The target was a multi-sensor hybrid histidine kinase from Pseudomonadota.

Target sequence: MSDADLNLLPLIDDEVIVELRDVMEDGFAELINIFLQDLPVQIEQLQGAIAQGNADDLYRVAHKLKSGCGSIGAPRLTELVRRLEQAGRQKTLEGAVELLRQAETVAGETVAGLQAQLN

Starting minibinder sequence: MEEEEEKRKIRRRRYRIILEAVKELGKENPGLSRKQAYRLILEALDIAEKLVYEDISDEEFKKIIIERLEDLKEEEQ

Computed backbone of the complex, before any changes:
Amino acid sequence: MSDADLNLLPLIDDEVIVELRDVMEDGFAELINIFLQDLPVQIEQLQGAIAQGNADDLYRVAHKLKSGCGSIGAPRLTELVRRLEQAGRQKTLEGAVELLRQAETVAGETVAGLQAQLN
Amino acid sequence: MEEEEEKRKIRRRRYRIILEAVKELGKENPGLSRKQAYRLILEALDIAEKLVYEDISDEEFKKIIIERLEDLKEEEQ
Repeated sequence: MSDADLNLLPLIDDEVIVELRDVMEDGFAELINIFLQDLPVQIEQLQGAIAQGNADDLYRVAHKLKSGCGSIGAPRLTELVRRLEQAGRQKTLEGAVELLRQAETVAGETVAGLQAQLN
Repeated sequence: MEEEEEKRKIRRRRYRIILEAVKELGKENPGLSRKQAYRLILEALDIAEKLVYEDISDEEFKKIIIERLEDLKEEEQ
């Protein structure tokens, strides 16, 4: 589980985006915007869970965020959130601060990529 | 190549099943906000991706989604 393996994953899965746009039609923009509205709240919840040593909350929040990231075609962020989910499941929070830092960075890049899809 | 095109067709059909199921759920649940409905769509899309490689029919998929949407709706409310 290295940073090099993470970088092999695209920020945005274009095939997912094409299918979402086709099926959602006029609702595509709203779906993306709801994900973008929820994302900073969910990241703050991850920060809080890690700061409090609350592995169950870390698992629960990461599981939900992972689901959303996968659904809108953000595989790199999905993988980082999956690693956070695993840390919560295994109650092994020592590396979670660094995973979250990486997820925050990739989240910013993912936000920019998704906003570009709205134009 | 042919496998990827087939997966694309499966995704398209199943995404439409999800949209129809959430629309019906909204009719049955007038307190469900538009924002909550879109969140349910996001969660159901993830289920669809996890099942895209499973050997299940669209009817079996629809049954799974309807059951999961009821559970997820309760969690959102």

All structures and effects on binding described here were computed, and none has been tested experimentally.

Introducing p.Asp46Ala gave a predicted improvement in binding. In the binder's second helix, Asp46 had hydrogen bonded to target Ser67. Alanine gave up that bond but kept the packing against Ser67 and a backbone hydrogen bond to target Ser71. Binder Lys50 also no longer lay near the like charge of target Lys66, which may have helped. This variant became the parent sequence.

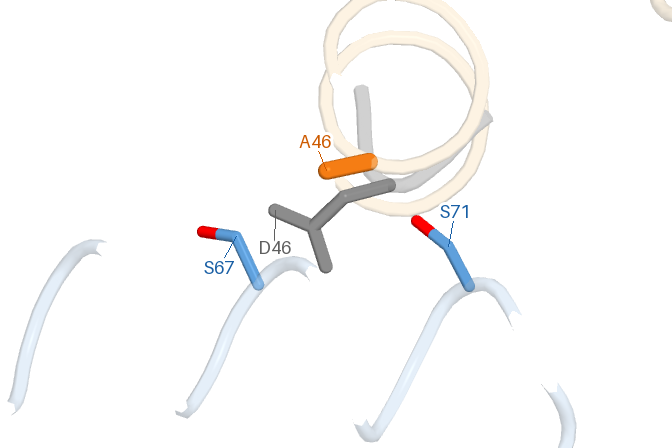
The p.Asp46Ala mutation beside target Ser67 and Ser71, with the old side chain in gray, the new one in orange and target residues in blue. In every panel, a dashed line is a polar contact in that particular model; the description keeps to bonds found in a majority of the models.

For the variant with p.Arg39Asn and p.Lys50His, the modeled interface bound worse. In the second helix, Arg39's salt bridge to target Asp38 became a neutral hydrogen bond, and position 50 lost a marginal contact with target His63. Binder Lys35 switched from target Gln37 to Asp38, while binder Leu45 left target Leu20. The lost arginine pairing was a plausible cost, though neither mutation was tried alone.

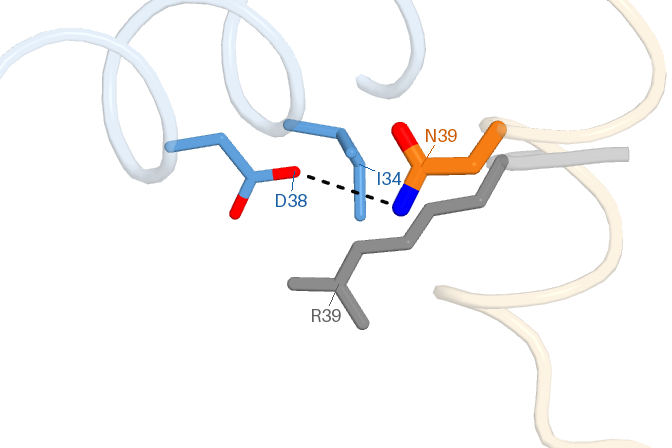
The p.Arg39Asn mutation with target Ile34 and Asp38.

The binder was next modified through p.Leu45Phe and p.Ala46Asp, and its predicted affinity rose. Leu45 had rested on target Leu20 and Ser71, whereas the larger phenylalanine reached Leu20 and Met24, both hydrophobic partners suited to a ring. Asp46 recovered its hydrogen bond to target Ser67. With that reversion, Phe45 was the only difference from the starting design and so accounted for the net gain over it. This became the parent sequence.

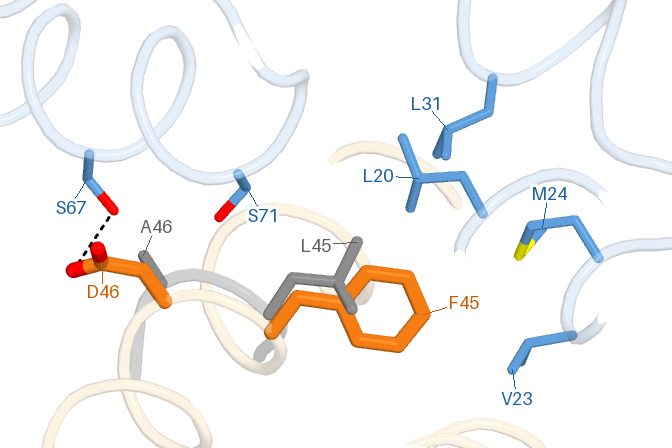
The p.Leu45Phe and p.Ala46Asp mutations with target Leu20, Met24, Ser67 and Ser71.

The variant with p.Leu19Phe and p.Glu76Trp seemed, in the model, to bind far less strongly than the parent sequence. Leu19, in the binder's first helix, had contacted target Val23 and Met24, but phenylalanine kept only Met24. In the third helix, tryptophan removed Glu76's salt bridge to target Lys64 and found no lasting partner. Binder Asp46 also lost its backbone bond to target Ser71. Either mutation could have been responsible.

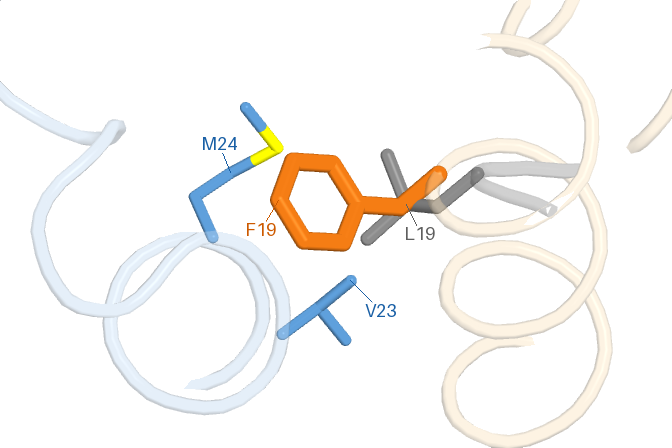
The p.Leu19Phe mutation with target Val23 and Met24.

Introducing p.Glu3Ile and p.Ile47Ala brought a large decline in predicted binding. Neither position made a stable contact with the target before or after, so direct contacts did not explain it. Elsewhere, binder Arg34 and Lys35 lost salt bridges to target Glu30 and Asp38, although some new packing appeared. An indirect effect on how the binder's helices sat together was possible.

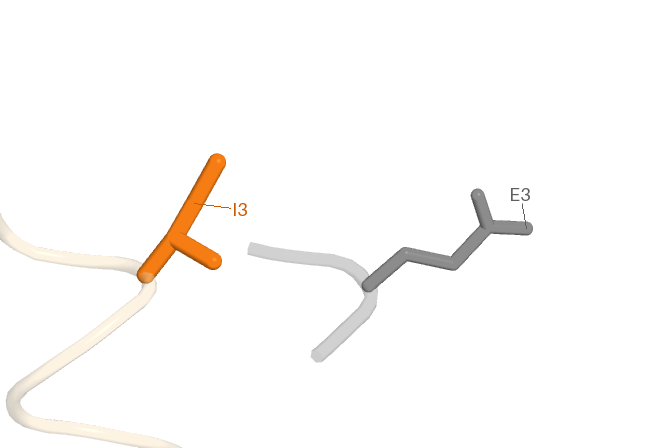
The p.Glu3Ile mutation, with the old binder laid onto the new pose and no target residue close enough to draw.

With p.Arg16Lys and p.Phe45Thr, the interface was predicted to bind much worse. Lysine preserved the charge at position 16 in the first helix, yet lay against target Val23 without arginine's salt bridge to target Asp22. Threonine at 45 hydrogen bonded to target Ser71 but abandoned Leu20 and Met24. The new polar bond apparently could not make up for the combined loss of an ion pair and hydrophobic cover.

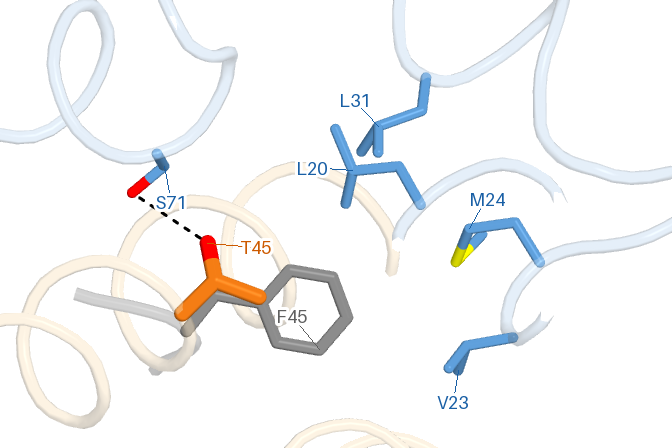
The p.Phe45Thr mutation with target Leu20, Met24 and Ser71.

When the binder was modified through p.Arg16His and p.Ile41Met, its computed affinity fell. Histidine, shorter than arginine and mostly uncharged, also touched target Val23 without bridging to Asp22. In the second helix, Met41 settled against target Met24, which Ile41 had only grazed, but binder Leu42 lost target Phe35. The repeated loss at Asp22 suggested that arginine's reach mattered, although both replacements had come with a second mutation.

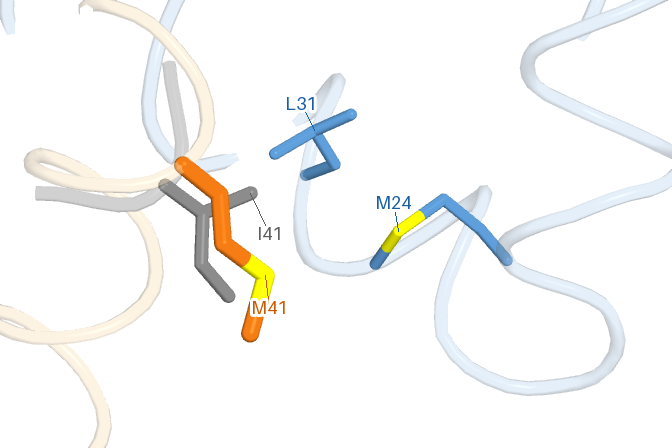
The p.Ile41Met mutation with target Met24 and Leu31.

The variant carrying p.Tyr38Glu and p.Phe45Tyr appeared to bind far more weakly than the parent sequence in the prediction. No reliable pose emerged, so its contacts could not be read. Tyr38, in the second helix, had covered target Met24, Glu30, Leu31 and Ile34. Glutamate would have put a charge on that largely hydrophobic patch, near another acid, while Tyr45 would have brought a hydroxyl toward target Leu20 and Met24.

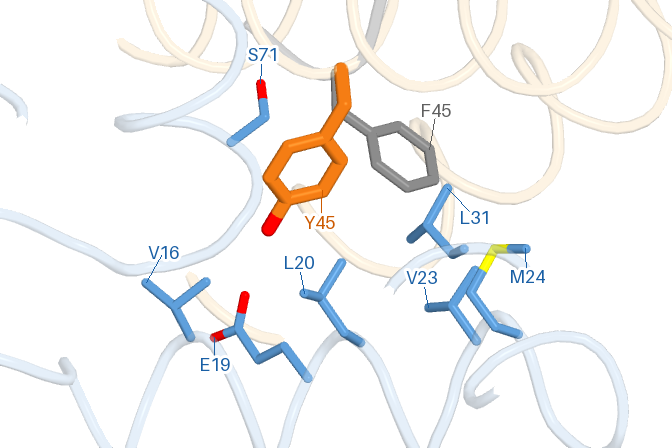
The p.Phe45Tyr mutation, with the variant laid onto the earlier design's pose, near target Leu20, Val23 and Met24.

Introducing p.Glu43Asp and p.Asp46Glu led to a decline in modeled binding. Both second-helix residues stayed acidic and changed only in length. Asp43 maintained the salt bridge to target Lys64, while the longer Glu46 still rested on target Ser67 but lost the hydrogen bond to it. Binder Lys35 also lost its bridge to target Asp38. Since Ala46 had done well without the Ser67 bond, that loss alone was an unconvincing explanation.

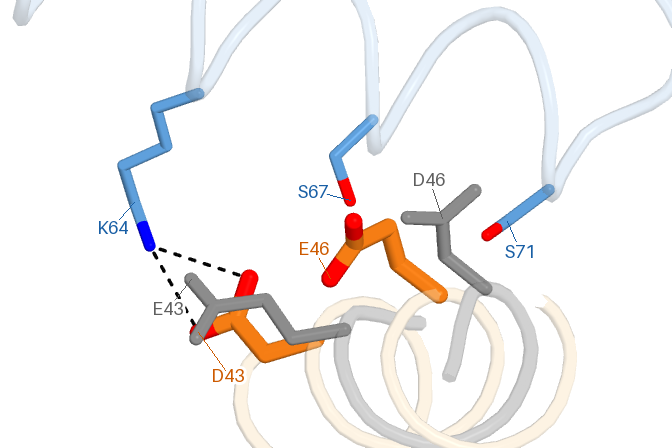
The p.Asp46Glu and p.Glu43Asp mutations with target Lys64, Ser67 and Ser71.

For the variant with p.Tyr38Asn and p.Asp46Leu, predicted binding was far worse. The model gave no dependable placement of the binder. Asparagine removed the ring that had spanned target Met24, Glu30, Leu31 and Ile34, and leucine replaced a polar partner of target Ser67. This variant could not separate their effects.

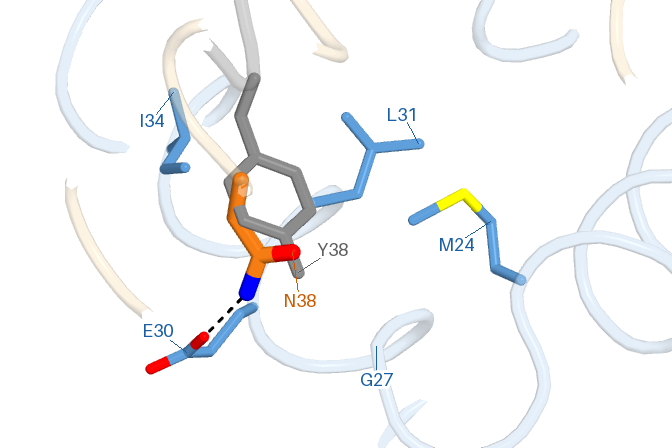
The p.Tyr38Asn mutation with target Met24, Glu30, Leu31 and Ile34.

The binder was then modified through p.Tyr38Asn alone, and its predicted affinity fell sharply. Asparagine kept the contact with target Ile34 and hydrogen bonded to Gln37, but no longer reached Met24, Glu30 or Leu31. This mutation was therefore sufficient for a large loss, probably because a small amide could not bury the hydrophobic surface that tyrosine had covered.

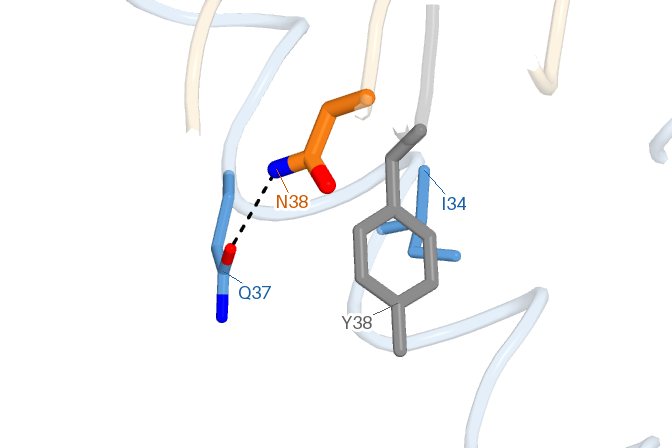
The p.Tyr38Asn mutation, with the old binder laid onto the new pose, beside target Ile34 and Gln37.

The p.Tyr38His variant seemed to bind less strongly than the parent sequence in the model. Histidine retained target Glu30, Leu31 and Ile34 but lost Met24. The penalty was milder than with asparagine, consistent with a smaller, more polar ring supplying only part of tyrosine's coverage.

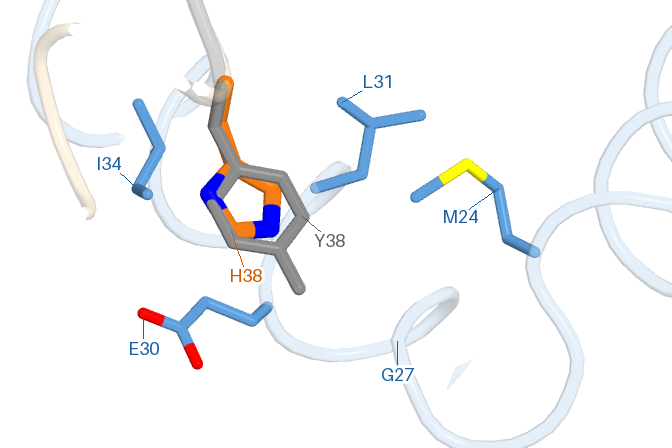
The p.Tyr38His mutation with target Met24, Glu30, Leu31 and Ile34.

Introducing p.Tyr15Ile produced a steep decline in predicted binding. Tyr15, in the first helix, had lain against target Val23, whereas isoleucine only brushed target Val16 and Glu19. The binder shifted: its Arg12 traded a salt bridge with target Asp22 for one with Glu15, and its Tyr38 lost target Met24. A side chain branched so close to the backbone may have fitted this site poorly.

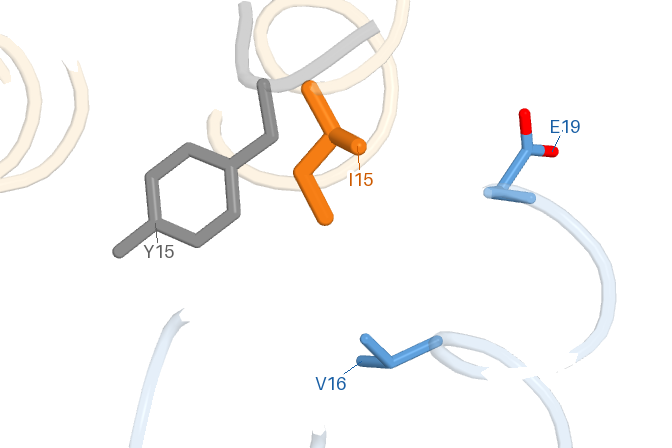
The p.Tyr15Ile mutation, with the old binder laid onto the new pose, near target Val16 and Glu19.

For the variant with p.Tyr15Leu and p.Phe45Ile, the modeled interface bound better. Leu15 kept target Val23 and added Leu20, while Ile45 withdrew from target Leu20 and Met24 to rest on Ser71. Binder Arg11 gained a salt bridge to target Glu19, and binder Arg12 and Arg16 gained packing, though bridges from binder Lys35 and Glu43 were lost. Leucine, branching farther out than isoleucine, may have taken over the covering of Leu20, but the credit belonged to the pair. This became the parent sequence.

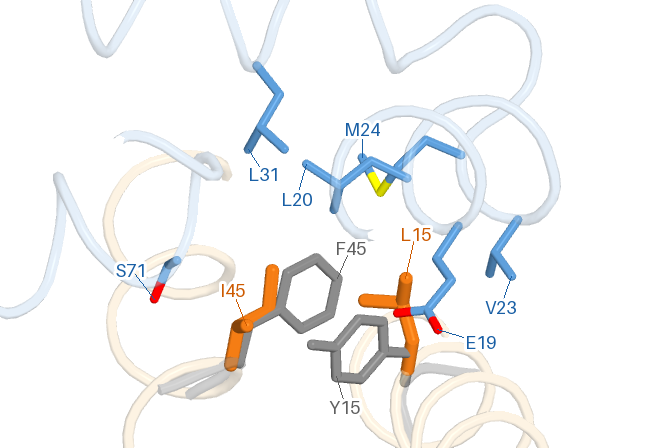
The p.Phe45Ile and p.Tyr15Leu mutations with target Leu20, Val23, Met24 and Ser71.

With the binder modified through p.Leu42Ala, its computed affinity dropped greatly. Leu42, in the second helix, had packed against target Leu31 and Ser71 and made a backbone hydrogen bond to Ser71. Alanine touched only target Ser67. The pose moved, and binder Leu15 lost target Leu20 and Val23, suggesting that the bulk of Leu42 had helped hold both helices in register with the target.

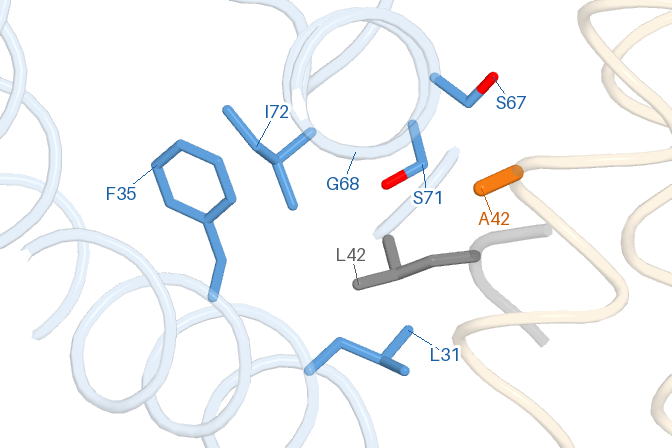
The p.Leu42Ala mutation with target Leu31, Ser67 and Ser71.

The variant with p.Arg12Leu and p.Arg16Lys appeared in the model to bind much less strongly than the parent sequence. Arg12 had lain along target Glu19 and Val23, while leucine contacted target Glu15, Val16 and Glu19, placing an uncharged group among acids. Lys16 kept target Val23 but again missed Asp22, and binder Glu76 lost its bridge to target Lys64. Weaker charge complementarity along the first helix was a likely contributor.

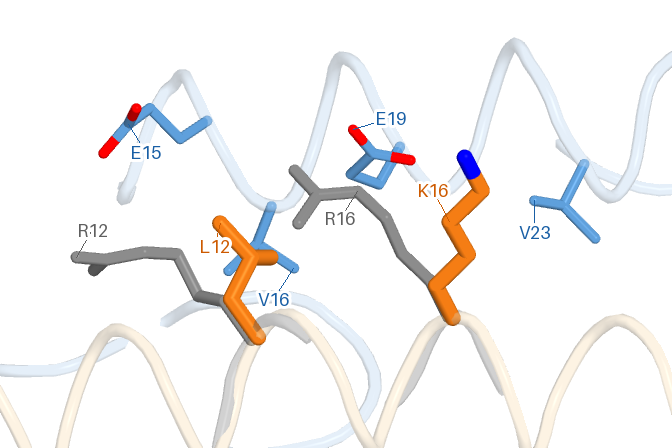
The p.Arg12Leu and p.Arg16Lys mutations, with the old binder laid onto the new pose, beside target Glu15, Val16, Glu19 and Val23.

Introducing p.Leu19Val and p.Glu43Tyr gave no appreciable shift in predicted binding. The shorter valine only skimmed target Val23 and Met24, where leucine had packed. Tyrosine lay against target Lys64, with which Glu43 had made only slight contact. A loss and a gain may have canceled, or both may have been minor. The parent sequence was retained.

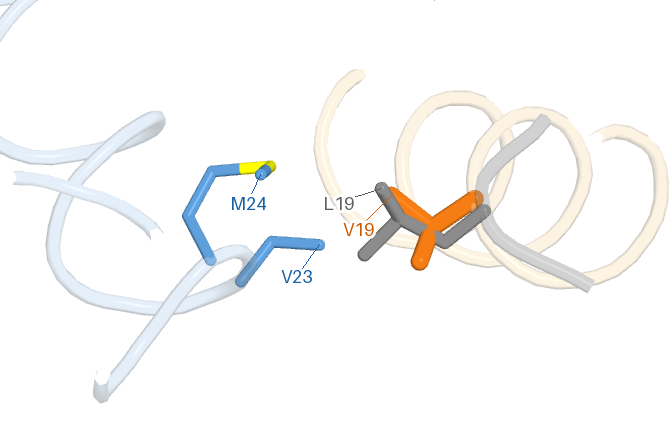
The p.Leu19Val mutation with target Val23 and Met24.

The best design overall was the variant from p.Tyr15Leu and p.Phe45Ile, which differed from the start by p.Tyr15Leu and p.Leu45Ile. It was predicted to bind far better than the starting design, with a confidently modeled interface.

Final minibinder sequence: MEEEEEKRKIRRRRLRIILEAVKELGKENPGLSRKQAYRLILEAIDIAEKLVYEDISDEEFKKIIIERLEDLKEEEQ

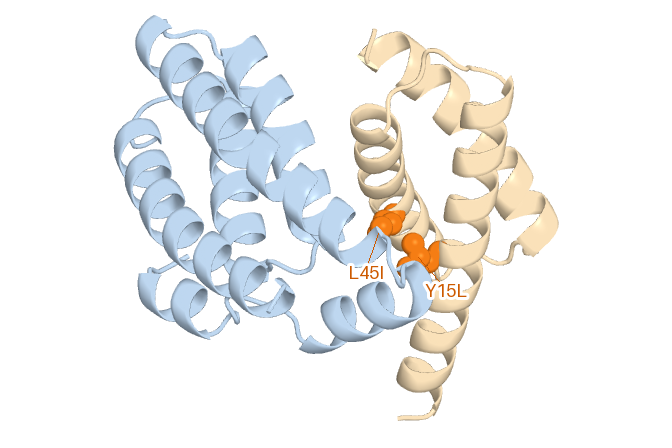
The whole final complex, with the target in pale blue, the binder in pale orange and the side chains that differ from the start as orange spheres.

For this target, the predictions favored hydrophobic cover across its Leu20, Val23, Met24, Leu31 and Ile34. The clearest needs on the binder were a large aromatic residue at 38, where tyrosine beat histidine and asparagine, and a bulky hydrophobic residue at 42, where leucine beat alanine. Leucine at 15 with isoleucine at 45 was the best pairing tried, supported by Leu19 and Ile41 against target Met24.

Around that core, the favored design matched the target's charges. Binder Arg8, Arg11, Arg16 and Arg39 paired with target Glu15, Glu19, Asp22 and Asp38, respectively, binder Arg12 lay along target Glu19, and binder Glu76 paired with target Lys64. Position 46, facing target Ser67 and Ser71, suited a short side chain, either aspartate or alanine.

The predictions argued most directly against shrinking binder positions 38 or 42 and against isoleucine at 15. Paired mutations gave less certain warnings against replacing the arginines at 12, 16 and 39 or Glu76, and against phenylalanine at 19 or a polar group at 45. Even positions away from the target were not reliably free to change.